Q: What chemical problem does this site pose?

A: The target is a glutaredoxin from Candidatus Nanohaloarchaea, and the site surrounds its Cys-Pro-Tyr-Cys motif. A binder, here a nanobody, has to cover proline and aromatic rings while also accommodating exposed backbone and charged side chains, which give up water at a cost. All structures and binding outcomes here come from computation, not measurement.

Q: These are the sequences, numbered sequentially along each chain rather than by an antibody scheme.

Target: MKEDTRTDKERKQGQSNSEKHGIKVYTTPSCPYCHKLKNWLDENGYVYSEYDVSSNREKAKEMYERTGEKGVPQTFVDGNEIIGFKPSRIKQVVESQ

Starting binder: EVQLVESGGGLVQPGGSLRLSCAASGRTFSVTAYGWFRQAPGQEREFVALIIVSDGITDYSDSAKGRFTISRDNAKNTVYLQMNSLKPEDTGVYFCAALEGGRFYYDYWGQGTQVTVSS

Structure prediction before any mutation:
Amino acid sequence: MKEDTRTDKERKQGQSNSEKHGIKVYTTPSCPYCHKLKNWLDENGYVYSEYDVSSNREKAKEMYERTGEKGVPQTFVDGNEIIGFKPSRIKQVVESQ
Amino acid sequence: EVQLVESGGGLVQPGGSLRLSCAASGRTFSVTAYGWFRQAPGQEREFVALIIVSDGITDYSDSAKGRFTISRDNAKNTVYLQMNSLKPEDTGVYFCAALEGGRFYYDYWGQGTQVTVSS
């Protein structure tokens, strides 16, 4: 089975805009704008890591220590901390490098 | 200010169904999402379901997926939670909550309605 080869190729194509950045998204299940943000990221082919801060105390602490804000969503991209639902700002960061 | 009043709770046997209602009033035009939460005795309040006003997108906790459906009637400013295949572990007080645009947190809460699932 060599579906991994095709998956890697598809992953590389979908990663073209986001590969350099390591997008991390901090969310909770009860957060409506977290859902909208993930949909927007998926629609644009962005690759990201998601951390559910309602169940991951270490990631909740990391987020709060970096921004001073407990509210979600928050997006961390190469030293940029984007607080709230701000897809234009994410696009700006990802595409300006 | 937004006011929320839940109704429809009651006693039901395992496997049964209930439909909860949440009537919203006040400055409802500023609300961008509604949620249902529940709290069992001695436990923390937990998320059940949400609906986004602008596009009707919904999401559910793992325990609610496949059994519960959140919906909204725009004309009545009423949010519903259809609960099917109820289990004893669904027992608790169910709260409706509202999120205003620009906010991170649900700031408006109803008084809750009791759901008891017991044989």
């Amino acid at each position: 089975m060599k579906e991994d080869t095709r998956t890697d190729k598809e992953r590389k194509q979908g990663q073209s805009n986001s590969e350099k950045h390591g997008i991390k998204v901090y969310t909770t299940p009860s957060c409506p704008y977290c859902h909208k943000l993930k949909n927007w990221l998926d629609e644009n082919g962005y690759v990201y890591s998601e951390y559910d801060v309602s169940s991951n105390r270490e990631k909740a602490k990391e987020m709060y220590e970096r921004t001073g804000e407990k509210g979600v969503p928050q997006t961390f991209v190469d030293g940029n901390e984007i607080i709230g639902f701000k897809p234009s700002r994410i696009k700006q960061v990802v595409e300006s490098q | 200010e937004v006011q929320l009043v839940e109704s429809g709770g009651g006693l039901v046997q395992p496997g049964g169904s209930l439909r909860l209602s949440c009537a919203a009033s006040g400055r409802t035009f500023s609300v961008t999402a509604y949620g249902w939460f529940r709290q069992a005795p001695g436990q923390e309040r937990e998320f059940v379901a949400l609906i986004i006003v602008s596009d009707g997108i919904t999401d559910y906790s793992d325990s609610a997926k496949g059994r519960f459906t959140i919906s909204r009637d725009n004309a009545k400013n009423t949010v519903y939670l259809q609960m099917n295949s109820l289990k004893p572990e669904d027992t608790g007080v169910y709260f409706c909550a509202a999120l205003e645009g620009g906010r991170f947190y649900y700031d408006y809460w109803g008084q809750g309605t009791q759901v008891t699932v017991s044989s």

Each trial changes the parent, meaning the best binder so far. To begin, how does affinity compare with the parent's after I57S, in CDR2?

A: I57S gives lower predicted affinity. Binder I57 only grazes target N39, and with serine the model cannot place the binder with confidence. So faint a contact does not explain the loss. The starting binder remains the parent.

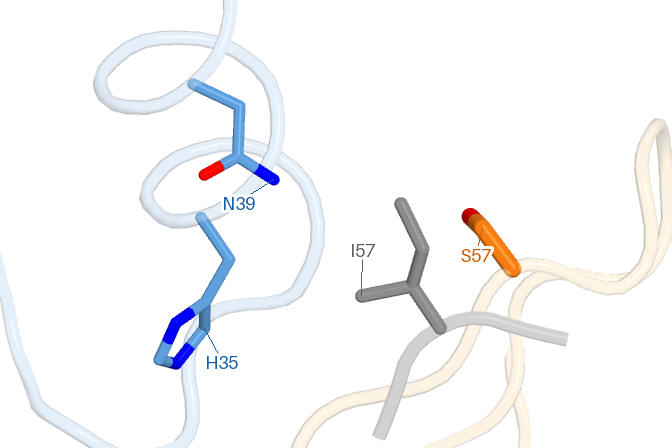
I57S near target H35 and N39, with the old side chain gray, the new one orange and target residues blue. The close-ups each come from a single predicted structure, whose polar contacts are dashed; the description keeps to bonds found in a majority of the models.

Q: Would L50P, also in CDR2, strengthen the grip?

A: No, the modelled grip is far weaker, and the change is dropped. Binder L50 rests against target S30 and P32, while the proline variant has no reliable pose. Proline has less reach and no backbone NH, so it may both remove packing and disturb the strand leading into the loop.

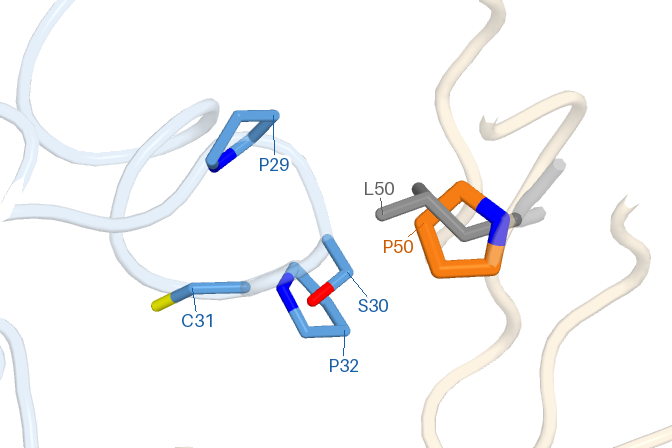
L50P with target P29, S30, C31 and P32.

Q: Is binding enhanced by D59H in CDR2?

A: Yes, predicted binding is enhanced, and D59H joins the parent. Aspartate lies against target H35; histidine keeps that packing and adds a hydrogen bond to it. A ring that can donate or accept a hydrogen bond plausibly makes a better partner there. The gain comes even though binder D55 loses its salt bridge to target K36, binder I52 leaves K36, and binder Y106 leaves target P32.

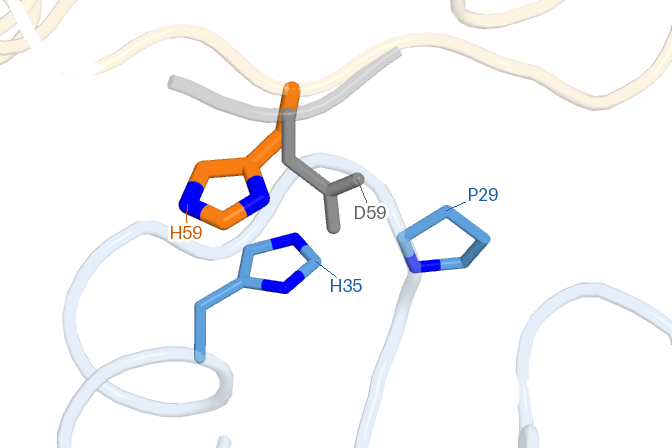
D59H beside target P29 and H35.

Q: How does affinity compare with L50Y?

A: It is predicted to be far lower, so leucine stays. Its packing on target S30 and P32 gives way to a complex with no dependable arrangement. Tyrosine may be too bulky for the space. With proline also faring poorly, the position appears to need a particular shape.

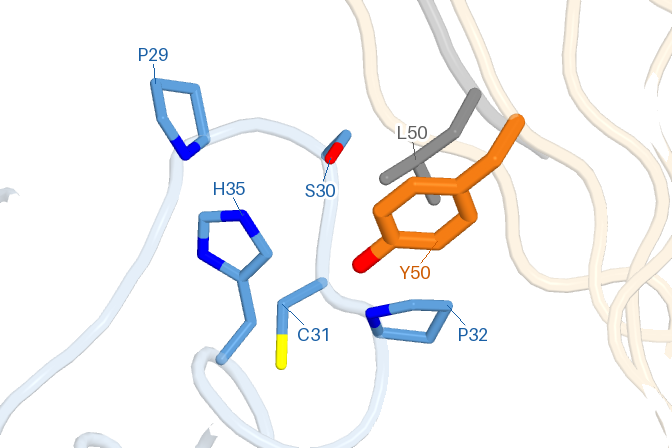
L50Y with target P29, S30, C31, P32 and H35.

Q: Would I52F, in CDR2, tighten the hold?

A: No, computed binding stays roughly where it is, and the parent is kept. Isoleucine touches target P32, and phenylalanine reaches both P32 and K36. Binder L99 also picks up target Y33, and binder Y106 regains P32. The larger ring is tolerated, but additional contacts do not necessarily bring a gain.

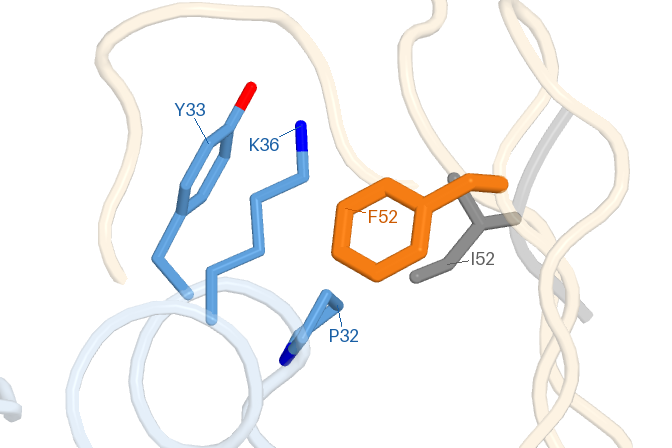
I52F beside target P32, Y33 and K36.

Q: Does T32V, in CDR1, enhance binding?

A: Yes, the prediction improves, and T32V is carried forward with D59H. In this parent, binder T32 has no consistent target contact, while valine brushes target Y33. The two side chains are similar in size, with a methyl replacing the hydroxyl. A nonpolar surface may suit the neighboring ring better, though the contact is too light to establish that.

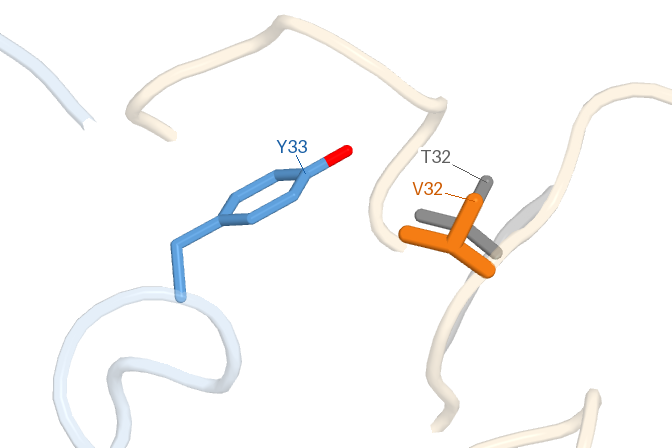
T32V next to target Y33.

Q: What happens to affinity with I52T?

A: Predicted affinity falls, and isoleucine is retained. Its packing on target P32 dwindles to a glancing touch with threonine, and binder F104 loses contact with target G84. Since phenylalanine is tolerated, the likely requirement is enough nonpolar bulk to reach the proline.

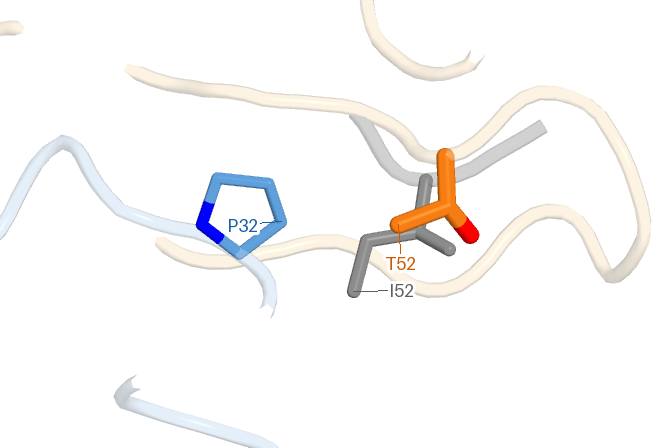
I52T next to target P32.

Q: Would F104R, in CDR3, strengthen the grip?

A: No, it is expected to weaken it greatly, and it is set aside. Binder F104 spreads across target E69, G71, V72, I83 and G84. Arginine forms a salt bridge with E69 and still touches G71 and V72, but abandons I83 and G84. Binder Y105 also loses the hydrogen bond it makes to E69 in the parent. The charge pair apparently cannot repay the lost packing and hydrogen bond.

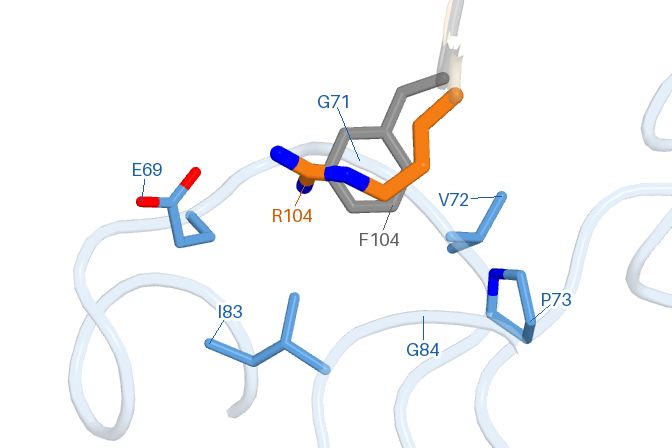
F104R among target E69, G71, V72, P73, I83 and G84.

Q: Is binding enhanced by G102Y in CDR3?

A: No, it is essentially unaltered in the prediction, so glycine stays. The backbone of binder G102 hydrogen-bonds to target Y33, whereas the tyrosine makes no lasting target contact. That bond may contribute little, or its loss may be offset in a way the contacts do not show.

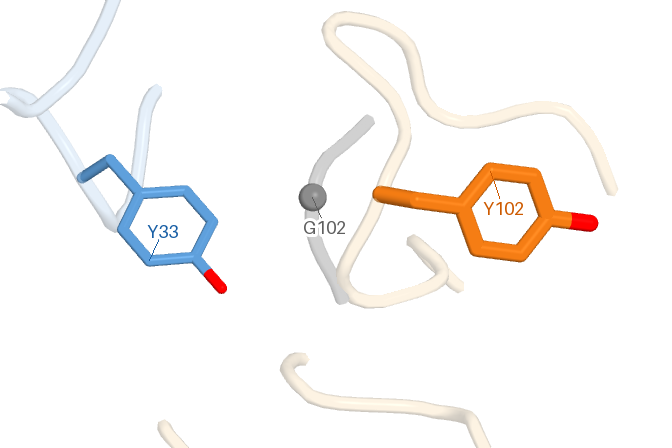
G102Y beside target Y33.

Q: How does the F104V variant compare in affinity?

A: Its computed affinity is far lower, and the parent stands. Phenylalanine bridges the target's E69 to V72 loop and its I83 and G84, but with valine no convincing pose emerges. Valine is nonpolar too, so greasiness alone seems insufficient. It probably lacks the reach and flat face to cover this patch.

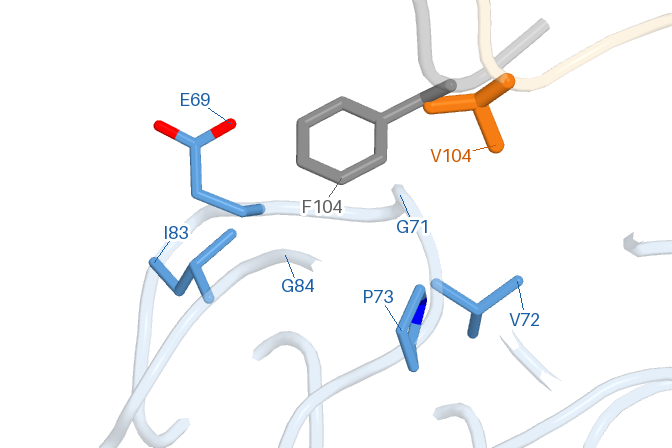
F104V among target E69, G71, V72, P73, I83 and G84.

Q: Would H59D, restoring the starting residue, strengthen the grip?

A: No, the predicted grip is much weaker, and histidine stays. It both packs on and hydrogen-bonds to target H35, while the aspartate variant cannot be placed reliably. This supports the value of the histidine pairing, now with valine at binder position 32.

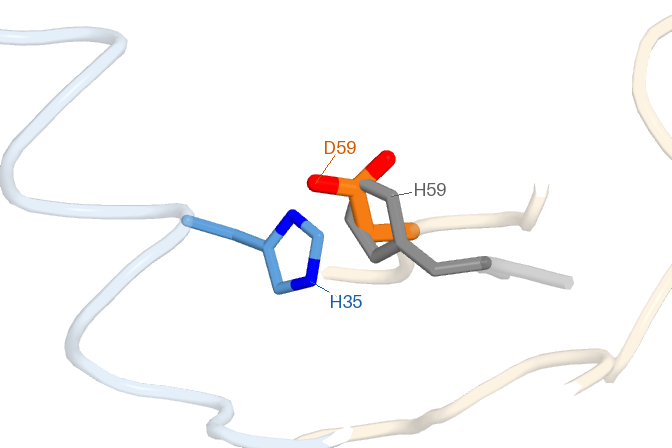
H59D next to target H35.

Q: Does F104Y enhance binding?

A: No, modelled binding is greatly diminished, and the change is discarded. Of the phenylalanine's partners, tyrosine keeps only target G84. It now lies against target Y33 and P73 and hydrogen-bonds to the backbone of target F85. Binder Y105 gains contact with target K70 but loses its bond to E69. The added hydroxyl seems to draw the ring into another position, at the expense of the original fit.

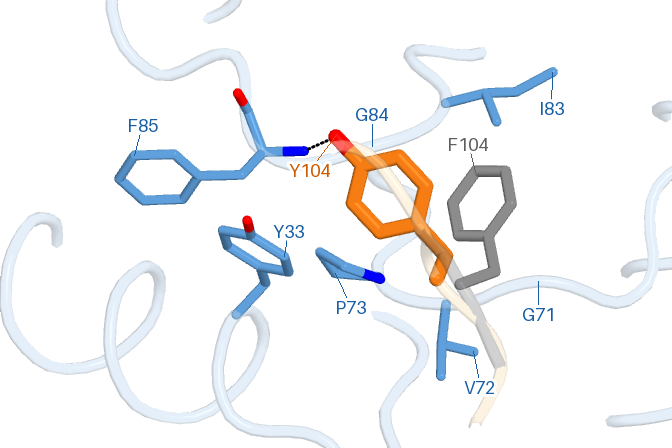
F104Y among target Y33, G71, V72, P73, I83, G84 and F85.

Q: Where does Y105S, in CDR3, leave affinity?

A: Lower than the parent's, by prediction, so tyrosine is kept. Binder Y105 hydrogen-bonds to target E69 and to the backbone of G71, and packs on G71 too. Serine holds none of these contacts. Binder F104 also slips off target E69 and I83, although binder I52 gains target K36. The tyrosine may therefore both hold the target's loop and help seat its own neighbor.

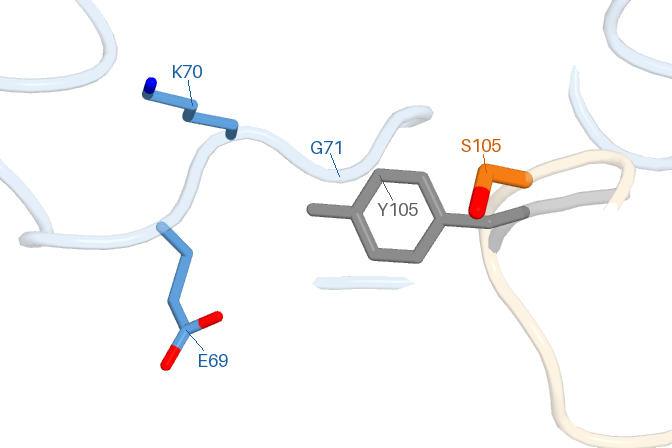
Y105S beside target E69, K70 and G71.

Q: Would R103W, in CDR3, give a firmer hold?

A: No, the hold is predicted to be far weaker, and arginine remains. Binder R103 only skims target Y33, while tryptophan packs against both Y33 and F85. Those contacts look favorable and do not account for the result. The bulky ring might strain the loop, or the arginine's charge might matter, but both are guesses.

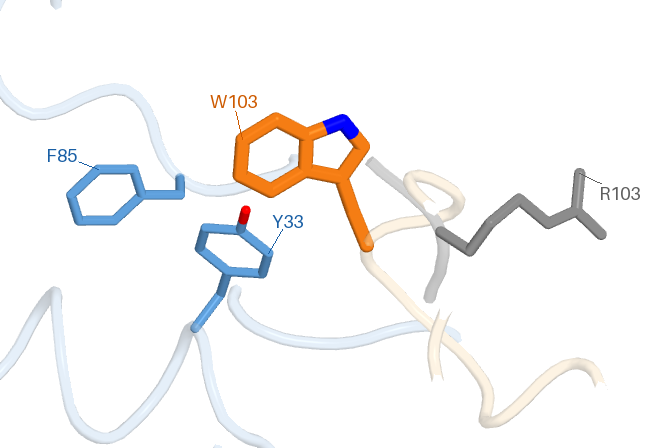
R103W beside target Y33 and F85.

Q: Is binding enhanced by F104E?

A: No, it is sharply diminished in the model, and the parent is unchanged. Where phenylalanine spans the patch, glutamate touches only target G71. Binder Y105 loses both its bond to target E69 and its packing on G71. A carboxylate is probably a poor match for nonpolar surface beside the already negative E69.

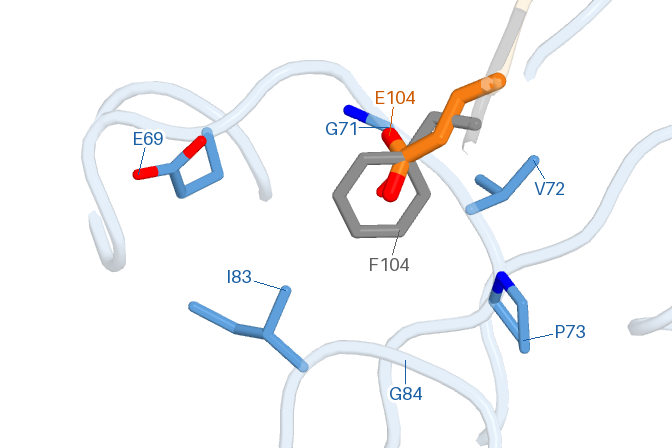
F104E among target E69, G71, V72, P73, I83 and G84.

Q: How does affinity compare if I57S is made on the present parent, which carries T32V and D59H?

A: Predicted affinity is higher, and I57S is carried forward. Neither isoleucine nor serine keeps a steady target contact here, so the contacts offer no explanation. The same change is unfavorable in the starting binder, which suggests that its effect depends on the surrounding sequence. Nearby binder H59 could be involved, but no variant separates its influence from that of V32.

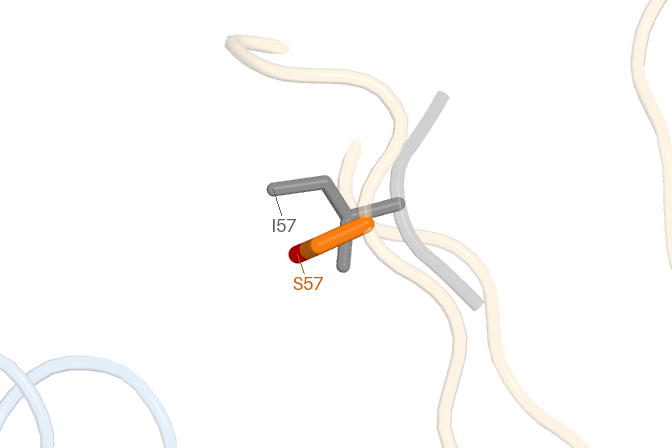
I57S, with no target residue close enough to be drawn.

Q: Would L99V, in CDR3, strengthen the grip?

A: No, the computed grip weakens, so leucine is retained. Both side chains pack on target P32, and the contact partner alone does not distinguish them. Valine is shorter and branches closer to the backbone, so it may cover the proline less snugly.

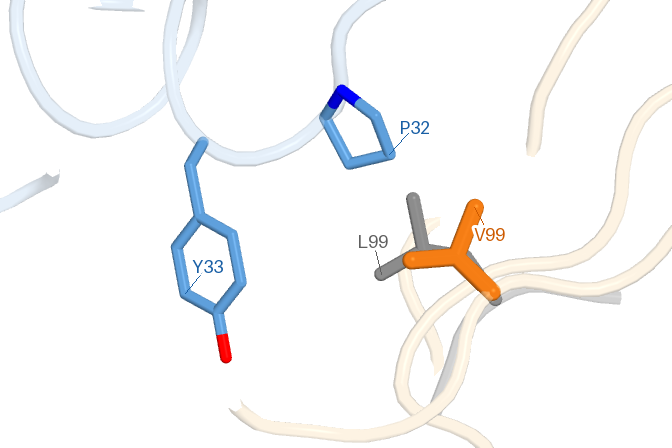
L99V beside target P32 and Y33.

Q: Does L50P enhance binding in this parent?

A: No, predicted binding is greatly diminished, and leucine stays. Binder L50 now packs only on target S30, yet proline again leaves the complex without a trustworthy pose. That is consistent with a structural role for the position in addition to its direct contact.

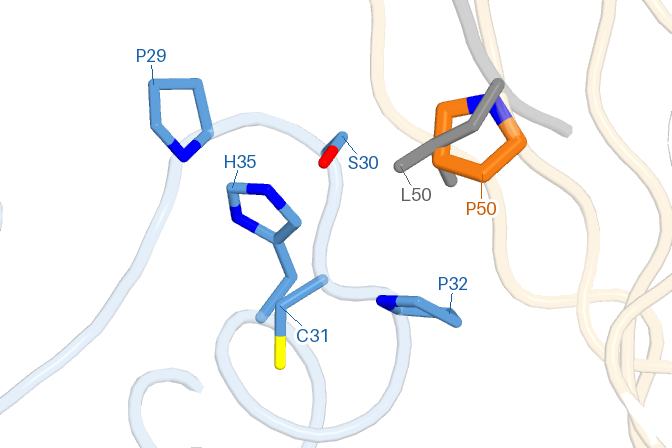
L50P with target P29, S30, C31, P32 and H35.

Q: And how does affinity compare with H59D, now that serine occupies binder position 57?

A: It is expected to be far lower, and histidine is kept. Aspartate still lies against target H35 but lacks the hydrogen bond. Binder I52 gains contacts with target H35 and K36, while binder G102 loses its backbone bond to target Y33. The binder seems to settle differently without the histidine, which is preferred in every background where the two are compared.

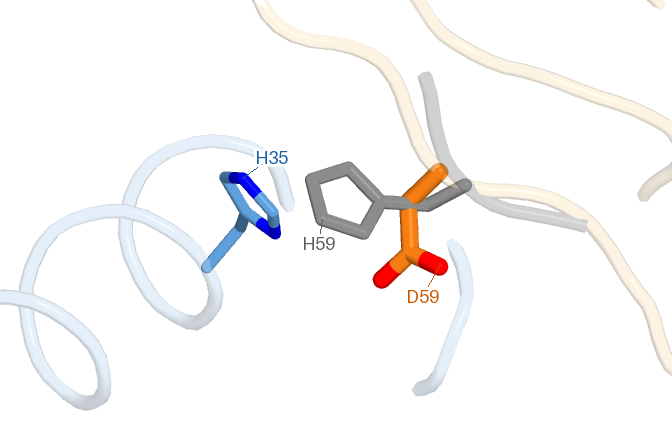
H59D beside target H35.

Q: Which design is best overall?

A: The one carrying T32V, I57S and D59H. Its predicted binding is far better than the starting binder's, and its interface is modelled with confidence.

Final binder: EVQLVESGGGLVQPGGSLRLSCAASGRTFSVVAYGWFRQAPGQEREFVALIIVSDGSTHYSDSAKGRFTISRDNAKNTVYLQMNSLKPEDTGVYFCAALEGGRFYYDYWGQGTQVTVSS

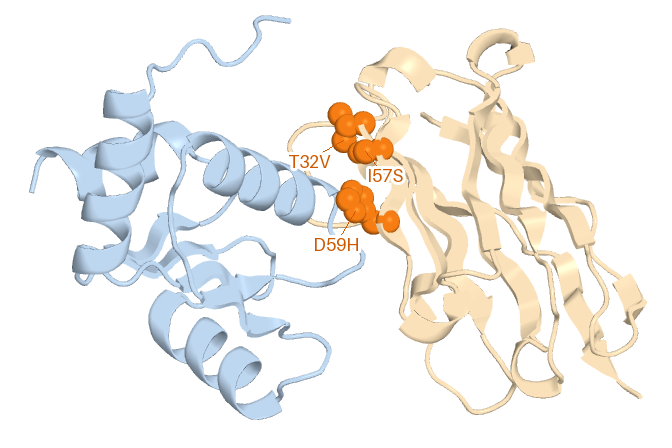
The whole final complex, with the target pale blue, the binder pale orange and the side chains that differ from the start as orange spheres.

Q: What does this target want from a binder?

A: The predictions favor close nonpolar packing around target P29 to Y33, with well-placed hydrogen bonds alongside. On the binder, that means leucine at 50 against target S30, leucine at 99 and isoleucine or phenylalanine at 52 against target P32, and valine at 32 against target Y33. Binder A33, F37, F47 and Y106 also cover this stretch, with Y106 bonding to the backbone of target S30, though no trial tests them.

On one flank, the predictions favor histidine at binder 59, paired with target H35. On the other, they favor phenylalanine at binder 104, spanning target E69, G71, V72, I83 and G84, with tyrosine at binder 105 bonding to E69 and the G71 backbone. Serine at binder 57 helps only in the background with V32 and H59.

As for what to avoid in the binder, they disfavor proline or tyrosine at 50, aspartate at 59, tryptophan at 103, and the smaller side chains tried at 52, 99 and 105. At 104, a charge of either sign, a smaller nonpolar group and even an added hydroxyl all carry a large predicted cost. A new salt bridge or aromatic contact is no assurance of better predicted binding, and preserving the existing fit appears to matter more.